Mutating an antibody Fv against a YCII-related protein

The target is a YCII-related domain-containing protein from a Rhodospirillaceae bacterium: MPKFEAAIYNSRARDAKIGGQQPSGISADWANVRFVEVEAMNENMALIKLDQDYPKKDGYVVEEITPV

The starting Fv, numbered sequentially along each chain, is: VH: EVQLVESGGGLMRPGGSLKLSCAASGFSILFTGMSWVRQTPEKRLEWVAYINYDGSEKYYADTEKGRFTISRDNAKNTLYLQLSSLKIEDTAMYYCVRLPLSPYRKSYWGQGTSVTVSS VL: DIKMTQSPSSMYASLGERVTFTCKASQDVLDRLSWFQQRPGKSPKTLIYRATNLEDGVPSRFSGSGSGQDYSLTISSLEYEDMGVYFCLQTFRRPSTFGGGTKLELK

Predicted starting complex, target first:
Amino acid sequence: MPKFEAAIYNSRARDAKIGGQQPSGISADWANVRFVEVEAMNENMALIKLDQDYPKKDGYVVEEITPV
Amino acid sequence: EVQLVESGGGLMRPGGSLKLSCAASGFSILFTGMSWVRQTPEKRLEWVAYINYDGSEKYYADTEKGRFTISRDNAKNTLYLQLSSLKIEDTAMYYCVRLPLSPYRKSYWGQGTSVTVSS
Amino acid sequence: DIKMTQSPSSMYASLGERVTFTCKASQDVLDRLSWFQQRPGKSPKTLIYRATNLEDGVPSRFSGSGSGQDYSLTISSLEYEDMGVYFCLQTFRRPSTFGGGTKLELK
């Protein structure tokens, strides 16, 4: 199974950090990009898996995805 | 060999429109964000627009809000910037840029395309 | 917008000298800070990404440091080809913003 690295941050955490506040319900660590490994057949399948674990509706943003 | 080649610049009057293109070769623009950056005649660098990997998110500098549109055609490996309602202060060299976060990807800057707006 | 202030705006330096440029952000940018070099007549070139990471192919005499609001670029021993203008960029908050640049000239 191919491996990918996704650069992910949480926009609510980042917006809170910019505003000098603590984010509600999300770790402040997500204000900066973190790298997440995912196994999938291709990048599109990796993005589907990432949305399950890091949903856009909860503020997560995938900035890029790179084969590793 | 990796290249980003911008085109579509030229001389325009205020109020005019141009569409800039950026053809990528030697690498794919898929799955990474792309930006347009301009350099003014005073040599200041200004970030103009960003588009994420699939075009679902687009961000613009406040000075261009509502006048410029960034887009991508991933099948053609090409980035676009539609400039509308041009002003004299839009005069600059426009660069197509990829600035990835991962050590497995490299940063690339194009050679630039010149836009001059004068009456 | 996050304002990026570079210091000094210009400097003169001798070959072999240790040179440091600074870049101050108006708020914490969480290391989302890049450094670029622009040689006369050329496009900008990335030197440092994410505050401290040297771009592949950039000489090891270049290094980045800092965190939070205060970042620095250092050239450990100046070479002739290092003349040009140096820019910082934050990519933490949209819109991304550049510093005003530091022009480095041979003394």

All structures and binding outcomes here are computed predictions, not measurements.

Consider light-chain R93Y, in CDR-L3. Does it raise, lower, or preserve predicted binding? It raises it greatly and becomes the running best. Tyr93 rests on target Ile18 just as the arginine did, so the contacts hardly explain the size of the gain. A neutral ring may better suit this hydrophobic spot beside the target's positive Arg14 and Lys17.

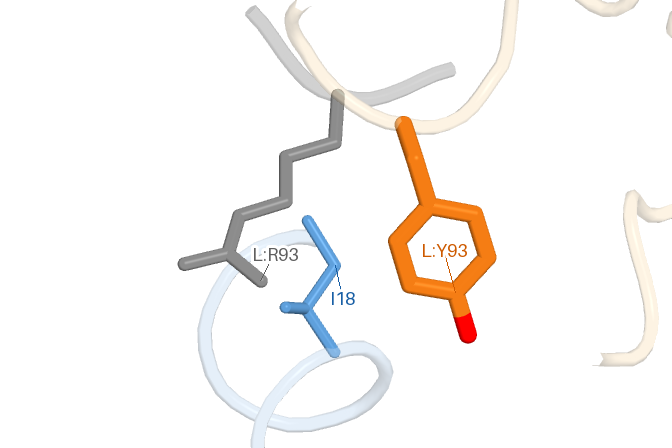
Light-chain R93Y beside target Ile18, with the old side chain gray, the new one orange and target residues blue. Here and below, any dashes link polar atoms that lie close in one sampled model; the description keeps to bonds found in a majority of the models.

True or false: heavy-chain R105Q with light-chain L30E would favor binding. False; predicted binding weakens. In CDR-H3, Gln105 still touches target Thr66 but loses the arginine's hydrogen bonds to it and to the Ile65 backbone. In CDR-L1, Glu30 forms a salt bridge with target Lys17, but light-chain Asp28 loses its own, so the new charge may merely replace an existing one.

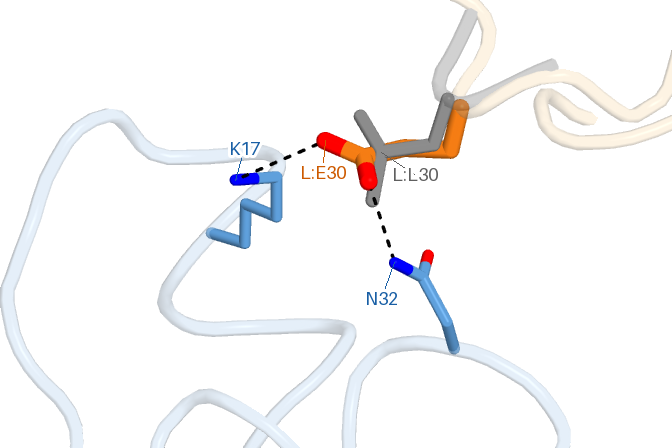
Light-chain L30E with target Lys17 and Asn32.

Does the heavy-chain P100A variant bind more tightly than the running best? No, predicted binding is essentially unchanged, and Pro100 stays. Proline and alanine alike only graze target Glu64 from CDR-H3, so there is probably little to lose.

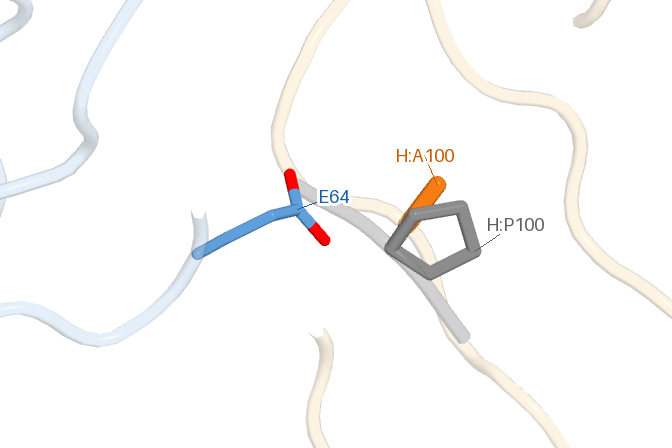
Heavy-chain P100A with target Glu64.

Does heavy-chain R105Q with light-chain L30E/R32E reduce affinity? Yes, predicted affinity falls sharply. This adds R32E to the second trial's mutations and deepens the loss. Light-chain Arg32 sat near the like charge of target Arg14 but paired with Glu63. Glu32 gives up that salt bridge and only brushes Arg14 and Val33, while Gln105 again lacks the arginine's hydrogen bonds.

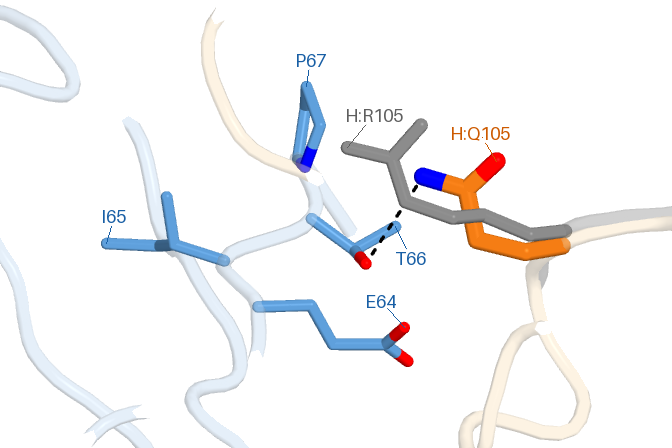
Heavy-chain R105Q with target Glu64, Ile65, Thr66 and Pro67.

Consider heavy-chain F31L/G33T with light-chain R32A. What happens to predicted binding? It drops greatly. In CDR-H1, Leu31 keeps the backbone hydrogen bond to target Ile65 but no longer reaches Leu47 as phenylalanine did. Thr33 presses against target Glu63, which loses its salt bridge because Ala32 makes no lasting contact. Any of these changes could contribute.

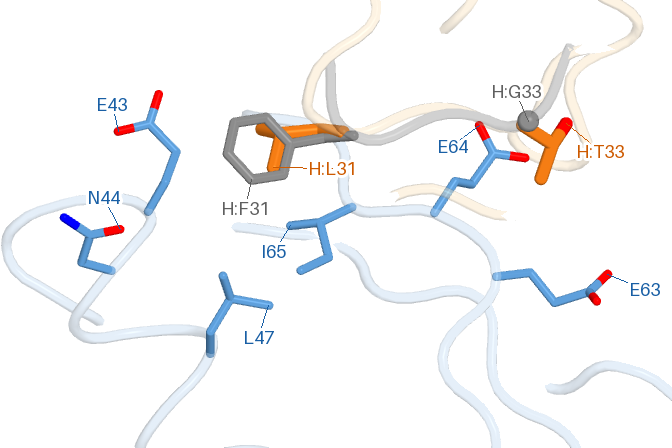
Heavy-chain F31L/G33T with target Glu43, Leu47, Glu63 and Ile65.

True or false: heavy-chain Y104H with light-chain L30F/R50K would favor binding. False; the model has it weakening. His104 in CDR-H3 keeps target Val68 but loses the tyrosine's contact with Glu5. Phe30 no longer packs against target Asn32, and Lys50 in CDR-L2 scarcely reaches Phe35, where arginine lay. Salt bridges to target Lys17 and Glu63 also vanish, so the cost may be spread widely.

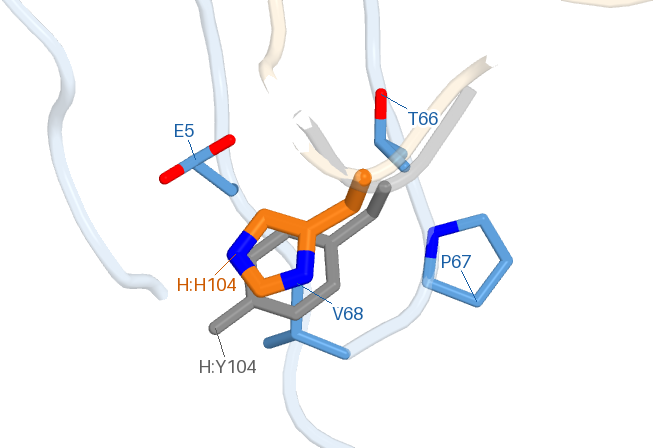
Heavy-chain Y104H with target Glu5, Thr66 and Val68.

Does heavy-chain G33Y with light-chain R50M bind more tightly than the running best? No; predicted binding is far weaker. Tyr33 puts a large ring against target Glu64 where glycine only skimmed Glu63, and light-chain Arg32 loses its salt bridge to Glu63. Met50 leaves target Phe35 altogether. Crowding and the loss of a cation beside an aromatic ring are both plausible causes.

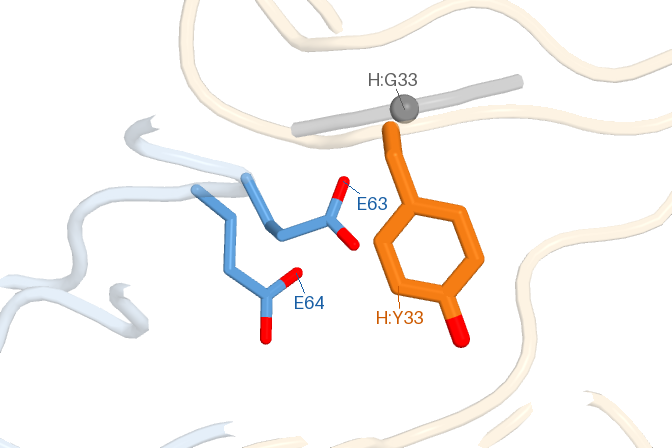
Heavy-chain G33Y with target Glu63 and Glu64.

Does heavy-chain P100H with light-chain L30E/R32E reduce affinity? No, predicted affinity rises, and all three mutations join the running best. Glu30 pairs with target Lys17 and hydrogen-bonds to Asn32, while Glu32 turns the repulsion with Arg14 into a salt bridge. Target Glu63 finds new partners in heavy-chain Tyr50 and light-chain Arg94. His100, like proline, hardly meets target Glu64. The same glutamates fared badly in the fourth trial, so their value seems to depend on keeping Arg105, adding His100, or both.

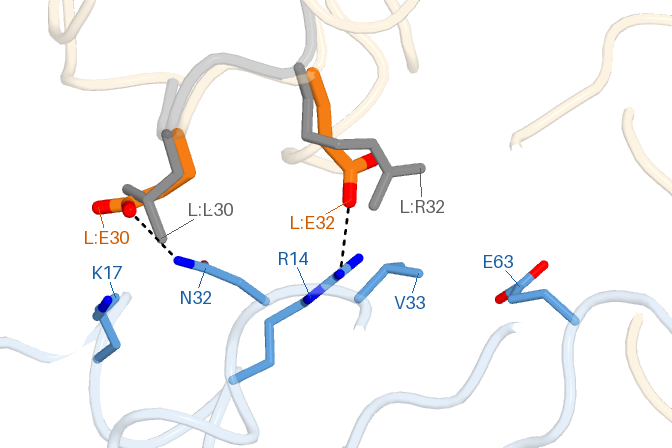
Light-chain L30E/R32E with target Arg14, Lys17, Asn32 and Glu63.

Consider heavy-chain N52L/Y104R. Does it raise, lower, or preserve predicted binding? It raises it, and both mutations are carried forward. Asn52 in CDR-H2 had no stable contact, whereas Leu52 lies against target Val61 and Glu63. Arg104 turns the tyrosine's packing against target Glu5 into a salt bridge and lies along Thr66 and Val68. Added nonpolar contact and matched charge may each help, though light-chain Arg94 lets go of Glu63.

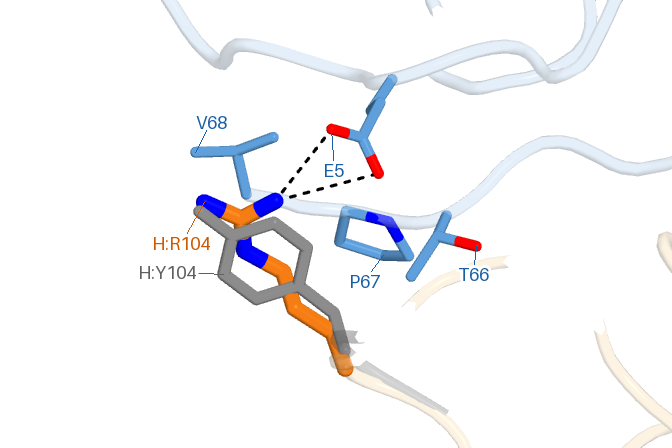
Heavy-chain Y104R with target Glu5, Thr66 and Val68.

True or false: heavy-chain L101N/S102H/R104K would favor binding. False; it is predicted to disfavor it. At the middle of CDR-H3, Leu101 covered target Ala7, Val33, Phe35, Glu63 and Glu64, while polar Asn101 packs only against Phe35. His102 keeps the serine's hydrogen bonds and adds packing, but Lys104 loses the salt bridge to target Glu5. Uncovering the hydrophobic patch is a likely cost.

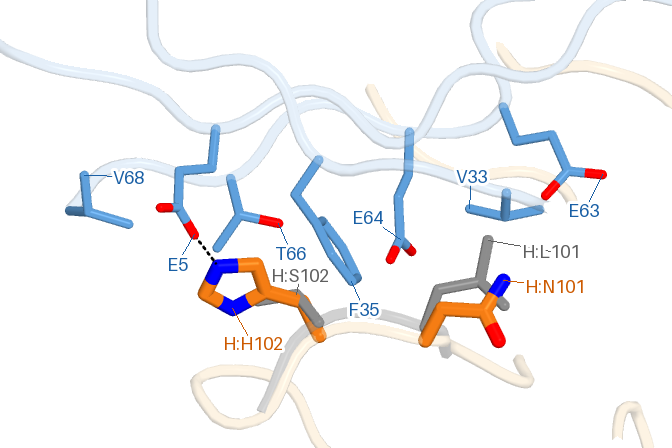
Heavy-chain L101N/S102H with target Glu5, Val33, Phe35 and Glu64.

Does heavy-chain Y50W/S102K with light-chain Y93W bind more tightly than the running best? No; computed binding is much weaker. Trp50 in CDR-H2 loses the hydrogen bond that tyrosine gave target Glu63. Lys102 takes the Glu5 salt bridge from heavy-chain Arg104 and loses the serine's backbone hydrogen bond to target Glu64, while heavy-chain Leu101 slips off Ala7 and Glu64. Trp93 still rests on target Ile18, so the heavy-chain mutations seem the likelier cause.

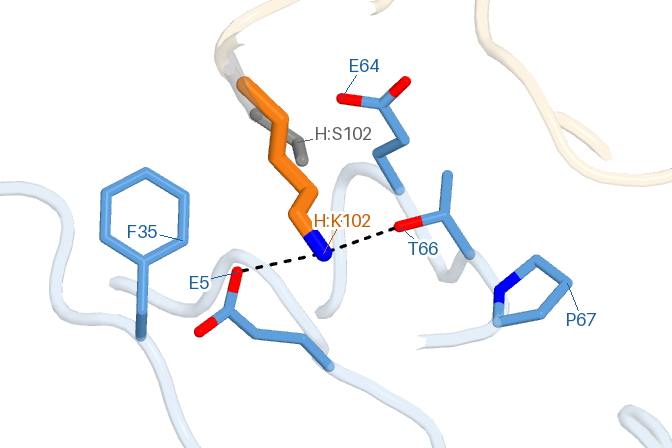
Heavy-chain S102K with target Glu5, Phe35, Glu64 and Thr66.

Does heavy-chain R105S with light-chain E30L/E32R reduce affinity? No, predicted affinity stays about level, and the running best stands. Ser105 loses the arginine's hold on target Ile65 and Thr66. The restored Leu30 packs against target Lys17 and Asn32, light-chain Asp28 pairs with Lys17 again, and Arg32 regains Glu63. The Glu32 it replaces had by now drifted out of its salt bridge with Arg14. Gains may offset losses here, and Arg105 appears dispensable in this combination.

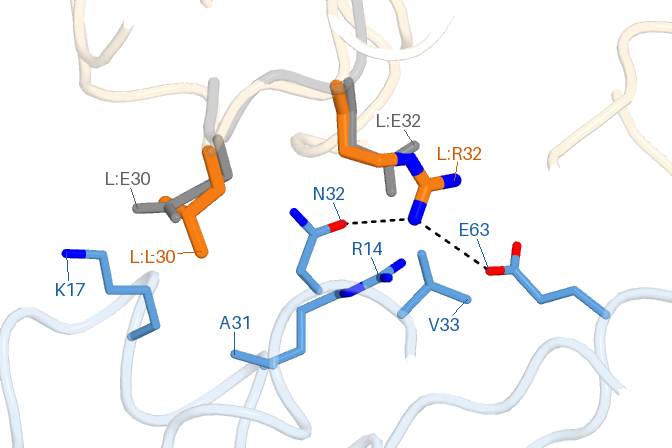
Light-chain E30L/E32R with target Arg14, Lys17, Asn32 and Glu63.

Consider light-chain F92L, in CDR-L3. Which way does predicted binding move? Down. Phe92 lay against target Arg14 and Ile18, while Leu92 offers only a backbone hydrogen bond to Arg14. A broad ring probably spans the arginine and isoleucine side chains in a way the smaller leucine cannot.

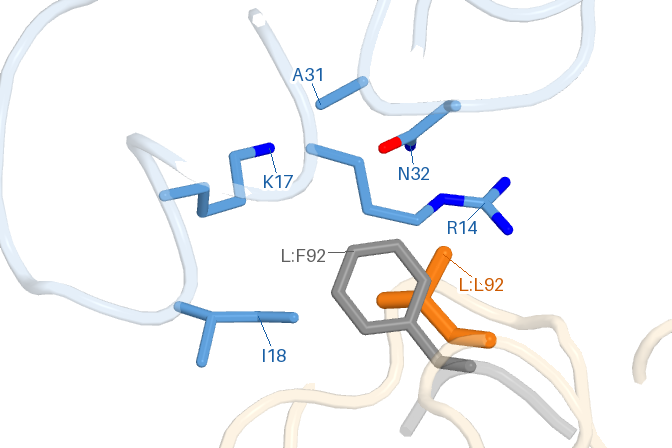
Light-chain F92L with target Arg14, Lys17 and Ile18.

True or false: heavy-chain F31N/Y53Q would favor binding. False; modelled binding declines. Asn31 gains a hydrogen bond to target Glu43, and Gln53 in CDR-H2 gains one to the Val62 backbone. However, both original rings packed against target Leu47, and neither amide does. Heavy-chain Arg104 also loses its salt bridge to Glu5. The new hydrogen bonds apparently fail to repay these losses.

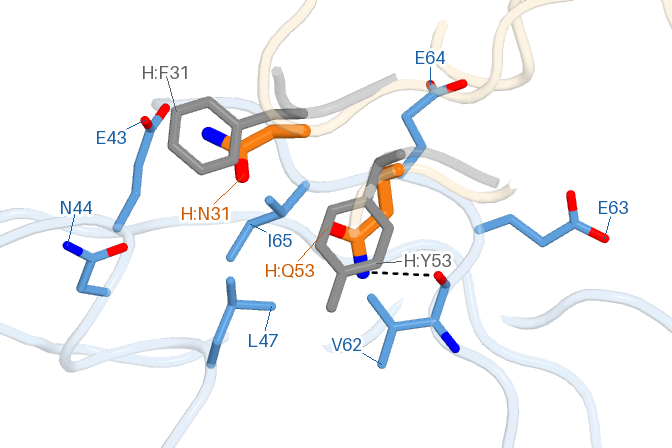
Heavy-chain F31N/Y53Q with target Glu43, Leu47, Val62 and Ile65.

Does the heavy-chain Y53Q/R104K variant bind more tightly than the running best? No, predicted binding is about the same, and neither mutation is kept. Gln53 again trades packing for a hydrogen bond to the target's Val62 backbone, and Lys104 keeps Val68 but loses Glu5 and Thr66. That this is tolerated points toward F31N in the previous trial and L101N/S102H in the tenth as the costly changes. It also suggests that the Glu5 salt bridge is not essential.

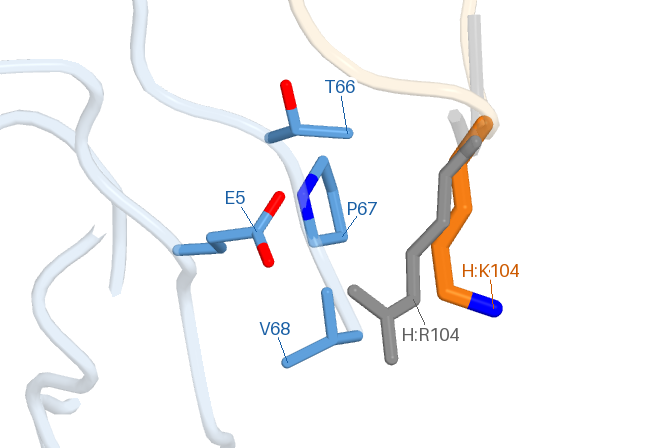
Heavy-chain R104K with target Glu5, Thr66 and Val68.

The best design overall comes from the ninth trial and is predicted to bind far better than the start, with a confidently modelled interface. It carries heavy-chain N52L/P100H/Y104R and light-chain L30E/R32E/R93Y.

Its sequence is: VH: EVQLVESGGGLMRPGGSLKLSCAASGFSILFTGMSWVRQTPEKRLEWVAYILYDGSEKYYADTEKGRFTISRDNAKNTLYLQLSSLKIEDTAMYYCVRLHLSPRRKSYWGQGTSVTVSS VL: DIKMTQSPSSMYASLGERVTFTCKASQDVEDELSWFQQRPGKSPKTLIYRATNLEDGVPSRFSGSGSGQDYSLTISSLEYEDMGVYFCLQTFYRPSTFGGGTKLELK

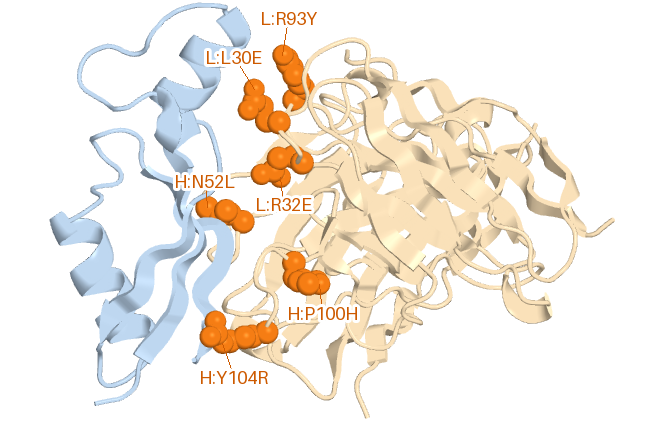
The final complex, with the target pale blue, the binder pale orange and side chains that differ from the start as orange spheres.

The predictions favor a binder that covers this target's hydrophobic patches. The clearest evidence, from single mutations, is for aromatic rings at light-chain 92 and 93, against target Arg14 and Ile18. Combined mutations suggest keeping heavy-chain Phe31 on target Leu47 and Ile65, heavy-chain Leu101 on Val33 and Phe35, heavy-chain Leu52 on Val61, and light-chain Arg50 against Phe35.

Along the target strand from Glu63 to Thr66, the predictions favor hydrogen-bonding partners, supplied here by heavy-chain Tyr50, Ser102 and Arg105 and the backbones of Phe31 and Leu101. Charge is more flexible: arginine or lysine can serve at heavy-chain 104 near target Glu5, and glutamates at light-chain 30 and 32 suit the Arg14 and Lys17 region only in some combinations. The changes to be wary of are polar replacements at heavy-chain 31 and 101, anything larger than glycine at heavy-chain 33, bulk at heavy-chain 102, and new charges that merely take a salt bridge from a neighbor.